# Reading a Greasy, Acidic Helix: A Nanobody Design Story

Our target is a polymerase nucleotidyl transferase domain-containing protein from unclassified Bacteroidota, and our binder is a nanobody. The patch in view poses a two-sided problem. One target helix shows leucines and an alanine (L57, L58, L60, A61, L65) interleaved with acids (E62, E64, E68), and a nearby strand and loop add E74, V75 and E76. A binder must cover grease and answer negative charge at once.

All the structures and rankings here come from computation; nothing has been measured. Numbers run sequentially along each chain, so they are not standard antibody numbering.

Target: MSKLSLPNLPHAQLTSFCDRRGILELAIFGSAVRGELRPDSDLDVLVSFEPDRSVSLLDLAEMELEMEEICGREVEIVTHRAVEASENTIRRKEILESAQPIIQRSAREC

Starting nanobody: EVQLVESGGGLVQAGGSLRLSCVASGIKSKRPRIAWYRQPPGNERDWVATIMTFLTEYADSVKGRFTVSRDNAKNTLYLQMNSLEPEDTATYYCWDLRKKIWGQGTLVTVSS

Computed backbone of the complex, before any changes:
């Protein structure tokens, strides 16, 4: 039973965003993965950063706002680290099992 | 239109406590993103704390002494300041990350 396609997102702009912000993997989860993303729906995004990347909450808030400009809708960023550390095991499993990567980058060589 | 009004500042002795309020109006987003900053006399504004829907973060200099919280019914954010030191003397501001606006500020003076 095929019925769903990923939302039509501006891939080139998101790739550039990930490069600038040190994001190795950007994935979507939640309603966007399971079905149509309505024009007024929020986009739930799971991000994984480069290993040496130190990211503050202020940085995350700025990233959410930048992604909102790129995607044209409100965005909620959840980091992979925060999901793995979450005590809510049901939500953790749901996110990690359902997330669909849309941007993946190789880590920069050191 | 988004407006931020800080209040609760005043004179307090070192070791004391004070609670600041930031009343927000005109916010359209369901996920407000607000930061507390402070400007010591003659200095630039320094970041103090950030609050998002479910997460908070603090500058190292205030961690363990300051706590942010939110009362959604009142559209108010609070900064609880404990164990105050003279170095905490500053005008304290709210900053709305989305609209990039400051409140008017509230002065905190900590005497030794």
């Amino acid at each position: 039973m095929s019925k769903l396609s990923l939302p039509n997102l501006p891939h080139a702009q998101l790739t550039s965003f990930c490069d600038r912000r040190g994001i190795l993997e950007l994935a979507i989860f939640g309603s966007a993965v399971r079905g149509e993303l309505r024009p007024d729906s929020d986009l739930d995004v799971l991000v994984s950063f480069e290993p040496d990347r130190s990211v503050s909450l202020l940085d995350l808030a700025e990233m959410e706002l930048e992604m909102e400009e790129i995607c044209g809708r409100e965005v909620e960023i959840v980091t992979h680290r925060a999901v793995e550390a979450s005590e809510n095991t049901i939500r953790r499993k749901e996110i990690l099992e359902s997330a669909q990567p849309i941007i993946q980058r190789s880590a920069r060589e050191c | 239109e988004v407006q931020l009004v800080e209040s609760g500042g005043g004179l307090v002795q070192a070791g004391g406590s004070l609670r600041l309020s930031c009343v927000a109006s005109g916010i359209k987003s369901k996920r407000p993103r607000i930061a507390w900053y402070r400007q010591p006399p003659g200095n630039e504004r320094d970041w103090v704390a950030t609050i998002m829907t479910f997460l908070t973060e603090y500058a190292d200099s205030v961690k363990g002494r300051f706590t942010v919280s939110r009362d959604n019914a009142k559209n108010t954010l609070y900064l609880q300041m404990n164990s105050l030191e003279p170095e905490d003397t500053a005008t304290y501001y709210c900053w709305d990350l989305r609209k990039k606006i400051w409140g008017q500020g509230t002065l905190v003076t900590v005497s030794s």

In the starting model, CDR1 brings S29, R31 and R33 to the acids. CDR2 lays T50, M52, L55 and E57 around the target's L57. CDR3 adds L97 over L58 and A61, and R98 beside L65 and E68. This is our first working design. Each design below changes two residues of whatever the working design is at that point.

## P32V/R33Y

Both substitutions sit in CDR1. P32 has no steady contact. R33 packs on the target's E64, forms a salt bridge with it, and hydrogen-bonds to the backbone of V75.

The design ranks level with the working design, which stays as it is. Y33 still packs on E64 but has no charge to pair with it. Meanwhile the neighboring R31 picks up salt bridges to E64 and E68, which may make up for the loss. V32 touches nothing steadily.

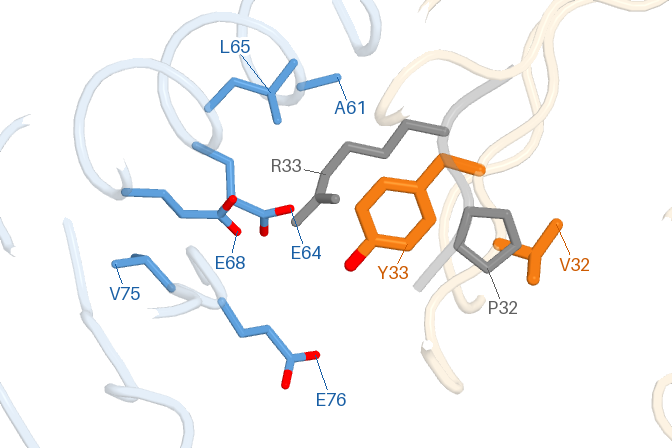
R33Y and P32V in close-up, old side chains gray and new ones orange, with target residues A61, E64, L65, E68, V75 and E76 in blue. Dashes in these pictures mark polar contacts in a single prediction; the text counts only contacts that most of the models share.

## T50Y/E57K

Now to CDR2. T50 packs on the target's L57. E57 packs on S56 and L57 and hydrogen-bonds to the backbone of L57.

Again the ranking barely moves, and the working design stands. Y50 keeps its place on L57, but K57 loses all steady contact and the whole pose shifts. M52 and L55 leave L57; M52 moves to V78, F54 reaches F29, and the backbone of T53 hydrogen-bonds to E76. The likeliest reading is one set of contacts traded for another.

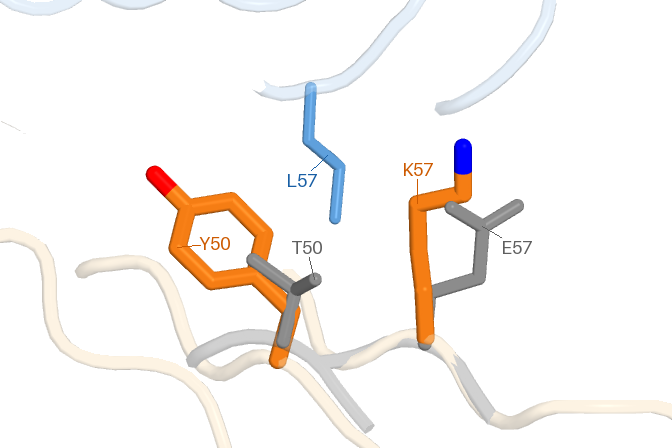
E57K and T50Y beside the target's L57, with the old binder laid onto the new pose.

## M52L/L55F

M52 and L55 both pack on the target's L57. The substitutions keep both positions greasy, but one adds an aromatic ring.

This design is predicted to bind worse, so we keep the working design. The model finds no placement it can trust, which leaves no new contacts to read. The bulk of phenylalanine may be hard to fit, though the pair cannot tell us which change matters.

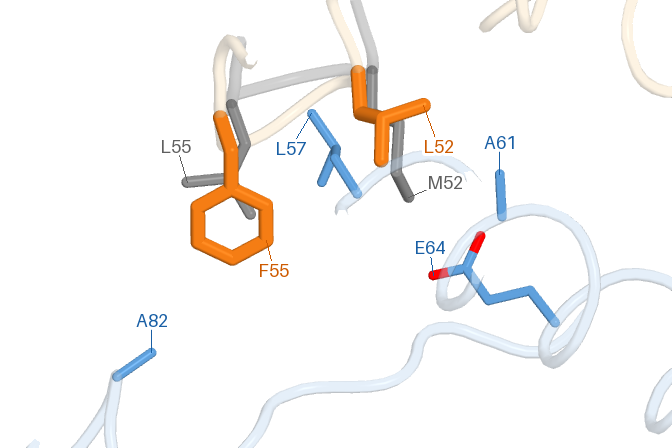
L55F and M52L laid onto the earlier design's pose, with target residues L57, A61, E64 and A82.

## L97V/K99H

In CDR3, L97 packs on the target's L58 and A61, while K99 makes no steady contact.

Here the design ranks higher, and it becomes the working design. V97 is smaller and sits on A61 and L65 instead; H99 still touches nothing steadily. R31 now hydrogen-bonds to the backbone of V75, a contact R33 gives up. A smaller greasy side chain may suit this spot better, but K99H came along too, so the credit stays shared.

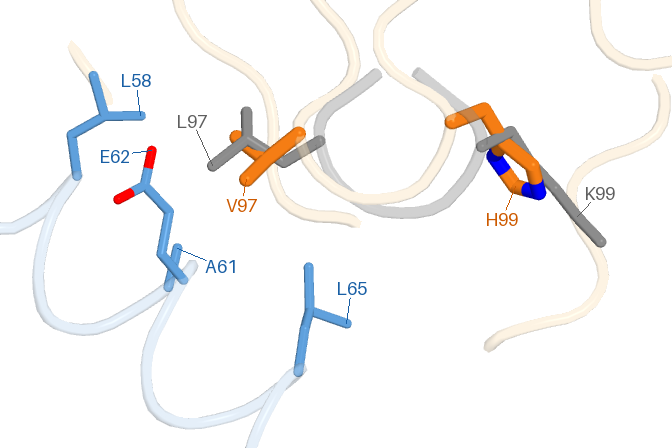
L97V and K99H in close-up, with target residues L58, A61, E62 and L65.

## R33Y/L55M

In the new working design, R33 packs on A61 and L65 and forms a salt bridge with E64. L55 packs on the target's L57. Tyrosine returns at 33, this time with methionine at 55.

The design ranks far lower and is set aside. Y33 holds A61 and hydrogen-bonds to E64, but loses L65 and the salt bridge. M55 stays on L57, while M52 lets go of L60 and V97 of L65. Losing the positive charge beside an acid is a plausible cost, even though tyrosine came out level in the starting background.

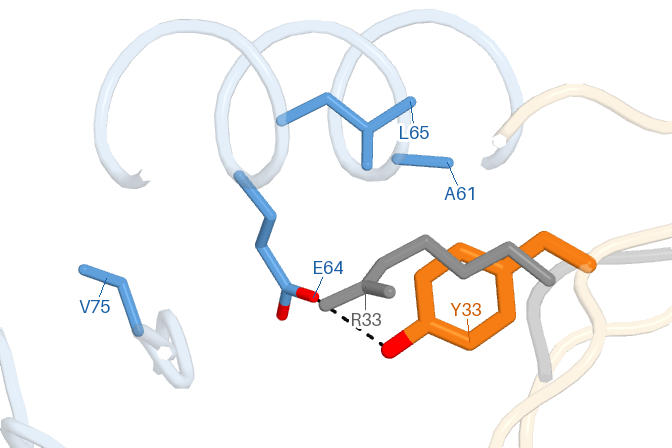
R33Y in close-up, with target residues A61, E64, L65 and V75.

## R31H/L55I

R31 is busy: salt bridges to D42 and E64, a hydrogen bond to the backbone of V75, and packing on E76. L55 packs on the target's L57.

This one also ranks far lower, and the working design holds. H31 keeps only the packing on E76, and I55 stays on L57. A few contacts appear elsewhere, such as T53 to E76, but R33 and V97 both lose L65. Histidine is smaller than arginine and carries less positive charge, which probably weakens its answer to the acids.

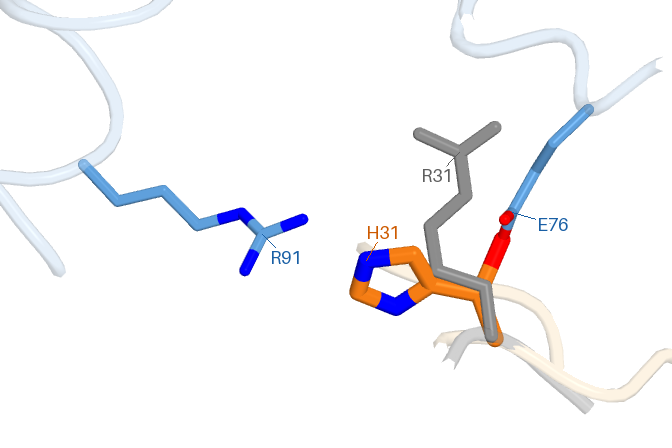
R31H near target residues E76 and R91, with the old binder laid onto the new pose.

## S29K/R33K

S29 only grazes E74. R33 packs on A61 and L65 and pairs with E64. Both positions become lysine, so positive charge is kept at 33 and added at 29.

The design is predicted to bind worse, and we do not carry it forward. K33 keeps the salt bridge to E64 and the packing on A61, but L65 is lost, and V97 loses it too. K29 finds no steady partner. T53 gains E76 and L55 gains A82, yet the ranking still falls. Charge alone, it seems, does not replace all that arginine does.

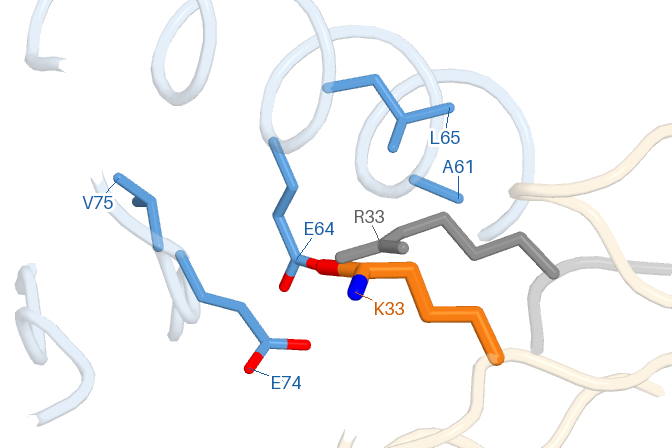
R33K in close-up, with target residues A61, E64, L65, E74 and V75.

## K30S/R33Y

K30 hydrogen-bonds to the backbone of D40, and R33 covers A61 and L65 while pairing with E64. Both substitutions remove a positive charge from CDR1.

The design ranks far lower, and the working design is unchanged. With no dependable pose, we cannot say what S30 or Y33 touches. Removing two positive charges near an acidic surface is a reasonable suspect, though not one we can assign to either residue.

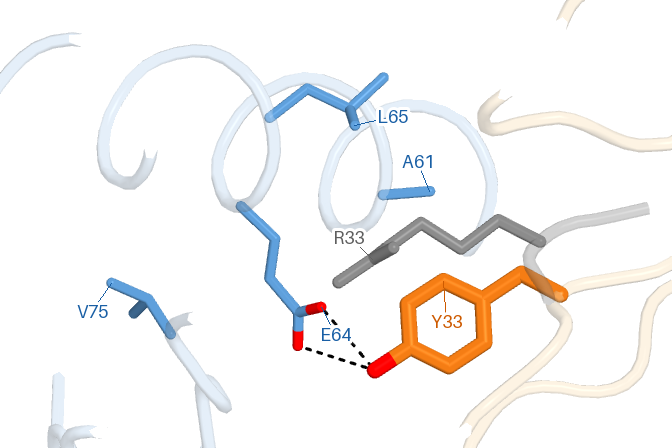
R33Y in close-up, with target residues A61, E64, L65 and V75.

## T50Y/L55V

T50 and L55 both pack on the target's L57. One grows into an aromatic; the other shrinks slightly.

The result ranks lower, so the working design remains. Y50 stays on L57, but V55 moves to A82 as the pose shifts. R33 loses A61 and L65, and R31 swaps its hydrogen bond at V75 for a salt bridge with D44. K30 pairs with D40 but also comes close to the target's R38, where like charges should repel.

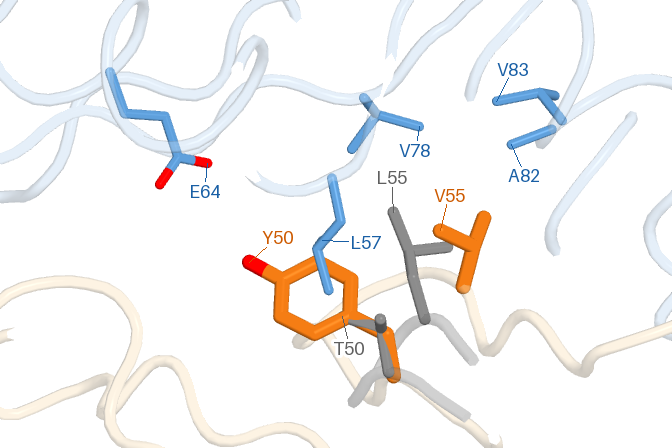
T50Y and L55V with target residues L57, E64, V78, A82 and V83, the old binder laid onto the new pose.

## M52L/F54D

M52 now packs on L57, L60, A61 and E64. F54 has no steady contact. The leucine seen earlier at 52 returns, with a different partner.

This design ranks higher and becomes the working design. L52 keeps L60, A61 and E64 but gives up L57; D54 touches nothing steadily. R31 loses its hydrogen bond to V75. The listed contacts do not explain the gain, and we cannot divide it between the two changes.

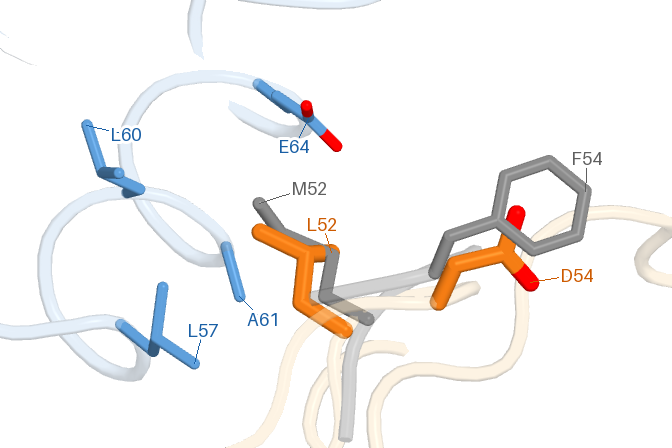
M52L and F54D in close-up, with target residues L57, L60, A61 and E64.

## K30S/R33H

In this working design, K30 grazes E74. R33 packs on A61 and L65 and forms salt bridges with both E64 and E74.

The design ranks far lower and goes no further. S30 gains a hydrogen bond to E74, but H33 barely reaches E64. Histidine's smaller size and weaker positive charge probably leave much of arginine's work undone.

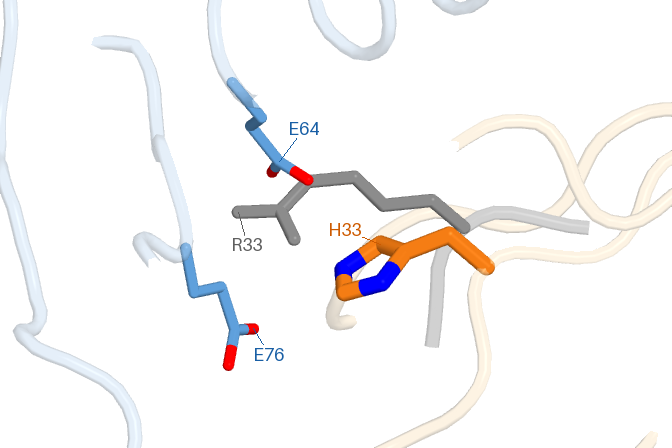
R33H near target residues E64 and E76, with the old binder laid onto the new pose.

## R31Y/R33E

Both CDR1 arginines go. R31 pairs with E64 and E76 and packs on E76; R33 pairs with E64 and E74 and covers A61 and L65.

The prediction is far worse binding, and the working design stays. No reliable pose emerges. Placing a glutamate among the target's glutamates invites repulsion, a likely contributor alongside the loss of R31.

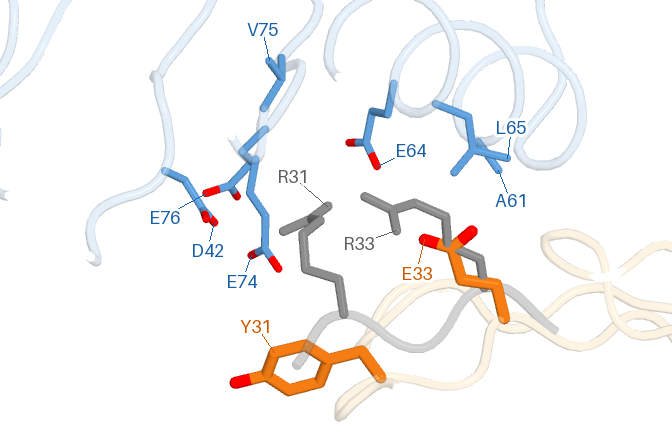
R33E and R31Y in close-up, with target residues D42, A61, E64, L65, E74, V75 and E76.

## R33S/E57F

R33 has the contacts just described. The binder's E57 packs on S56 and L57 and hydrogen-bonds to the backbone of L57.

Again the design ranks far lower, and we keep what we have. The model cannot place it with confidence. Serine is small and uncharged, and the phenylalanine side chain cannot hydrogen-bond, so either change could hurt.

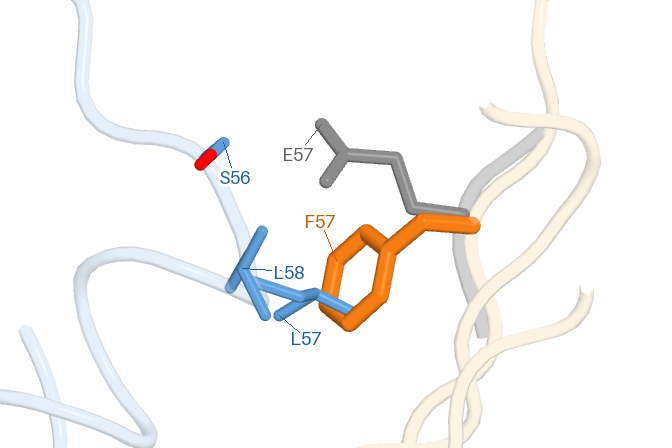
E57F laid onto the earlier design's pose, with target residues S56, L57 and L58.

## K30L/L52P

K30 grazes E74, while L52 packs on L60, A61 and E64.

This design falls far below the working design, which carries on. Its pose is too uncertain to interpret. Proline is smaller than leucine and may cover the helix less well, but K30L shares the blame.

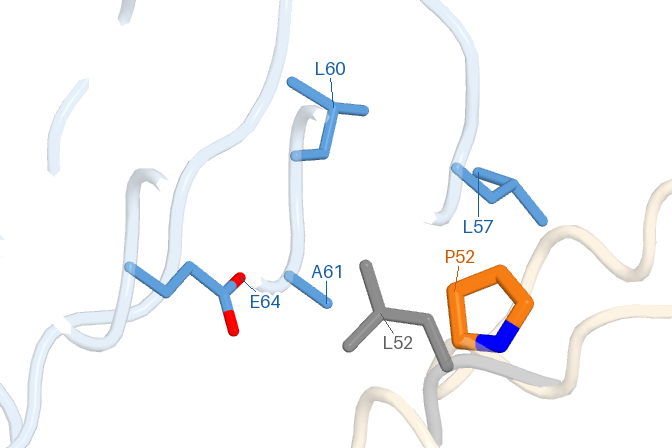
L52P laid onto the earlier design's pose, with target residues L57, L60, A61 and E64.

## L52I/L55E

L52 sits on L60, A61 and E64, and L55 on the target's L57. One substitution is gentle; the other puts an acid where there was grease.

The two designs rank about equal, so the working design is retained. I52 packs on L57 and A61, and E55 still packs on L57. Isoleucine matches leucine in size and greasiness, which may be why position 52 accepts it.

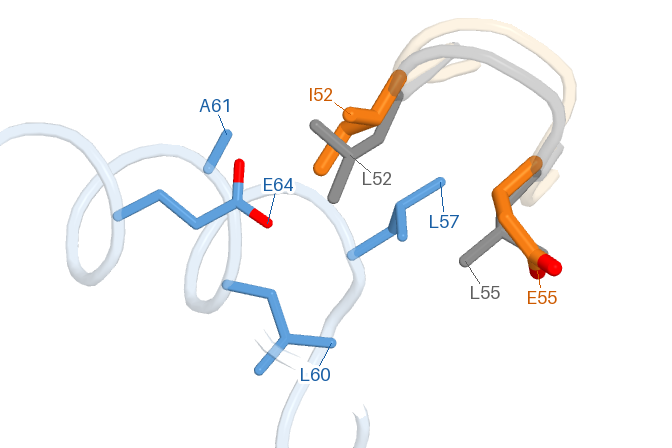
L52I and L55E in close-up, with target residues L57, L60, A61 and E64.

## R31E/E57F

R31 pairs with E64 and E76 and packs on E76. The binder's E57 holds S56 and L57, including the backbone of L57.

The design ranks far lower and is dropped. It, too, lacks a trustworthy pose. Reversing the charge at 31 should set acid against acid, though E57F may also contribute.

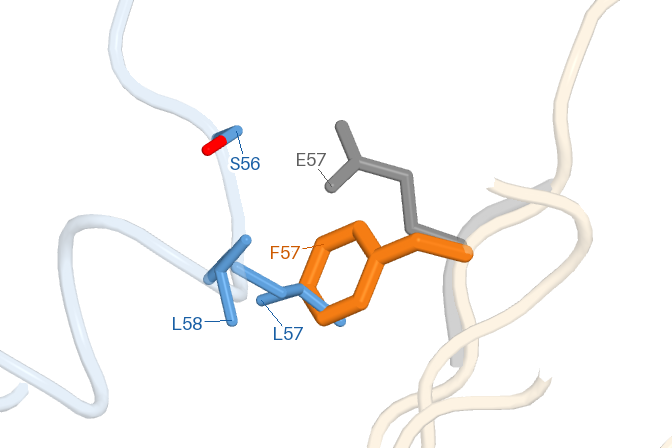
E57F laid onto the earlier design's pose, with target residues S56, L57 and L58.

## T56W/E57Y

T56 only brushes the target's L57, next to the fuller contacts of E57. Both residues become large aromatics.

Predicted binding is far worse, and the working design stands. Once more the pose is unreliable. Two bulky rings side by side may simply be too large for this edge of the site.

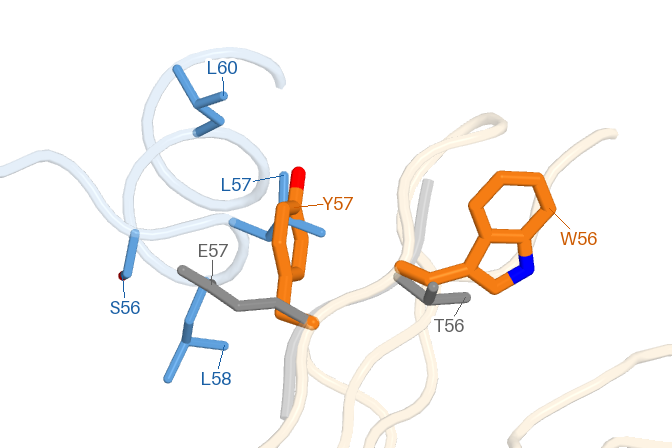
E57Y and T56W laid onto the earlier design's pose, with target residues S56, L57, L58 and L60.

## T53N/L55D

T53 makes no steady contact, and L55 packs on the target's L57. An acid again takes position 55, now beside an asparagine.

The design ranks higher and replaces the working design. D55 still packs on L57, and N53 has no steady contact. The contacts hardly change, so they do not account for the gain, and the two substitutions share it.

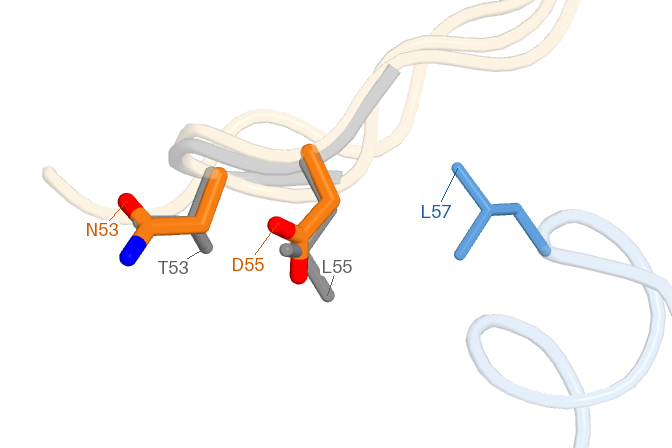
L55D and T53N in close-up, with the target's L57.

## The design we end with

That last design is the best of the series, and it ranks far above the start. It carries L97V, K99H, M52L, F54D, T53N and L55D.

Final nanobody: EVQLVESGGGLVQAGGSLRLSCVASGIKSKRPRIAWYRQPPGNERDWVATILNDDTEYADSVKGRFTVSRDNAKNTLYLQMNSLEPEDTATYYCWDVRHKIWGQGTLVTVSS

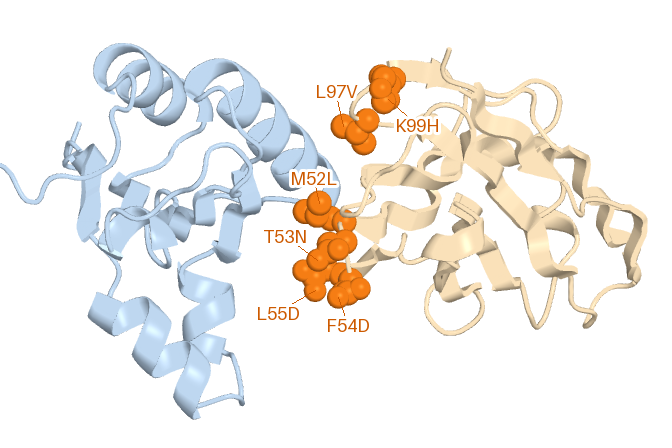
The whole final complex, target pale blue and binder pale orange, with side chains that differ from the start shown as orange spheres.

## What this target wants from a binder

The predictions favor arginine at binder positions 31 and 33. In the final model, R31 pairs with E64 and E76, while R33 pairs with E64 and E74 and covers A61 and L65. Every replacement tried at 31 ranks far lower. At 33, tyrosine is level once, in the starting background; every later replacement ranks lower, lysine included. All came with partners, so the case is strong but not isolated. R98, near L65, E68 and E74, was never varied.

Position 52 wants a medium-sized greasy side chain against L60 and A61: leucine serves, isoleucine comes out level, and proline appears only in a far weaker design. At 97, valine is favored over leucine, with K99H sharing the credit.

The binder's E57 looks worth keeping for its hold on S56 and L57. Aromatics there rank far lower in every pairing, while lysine is level only in the starting background, with a shifted pose. T50 is best left alone, since tyrosine never helps.

Position 55 is the surprise. It sits on a leucine, yet acids do well there, while the greasy replacements appear only in designs that rank lower. Their partners leave the cause open.

What to avoid, then, is losing positive charge at 31 or 33, and placing bulky rings at 57.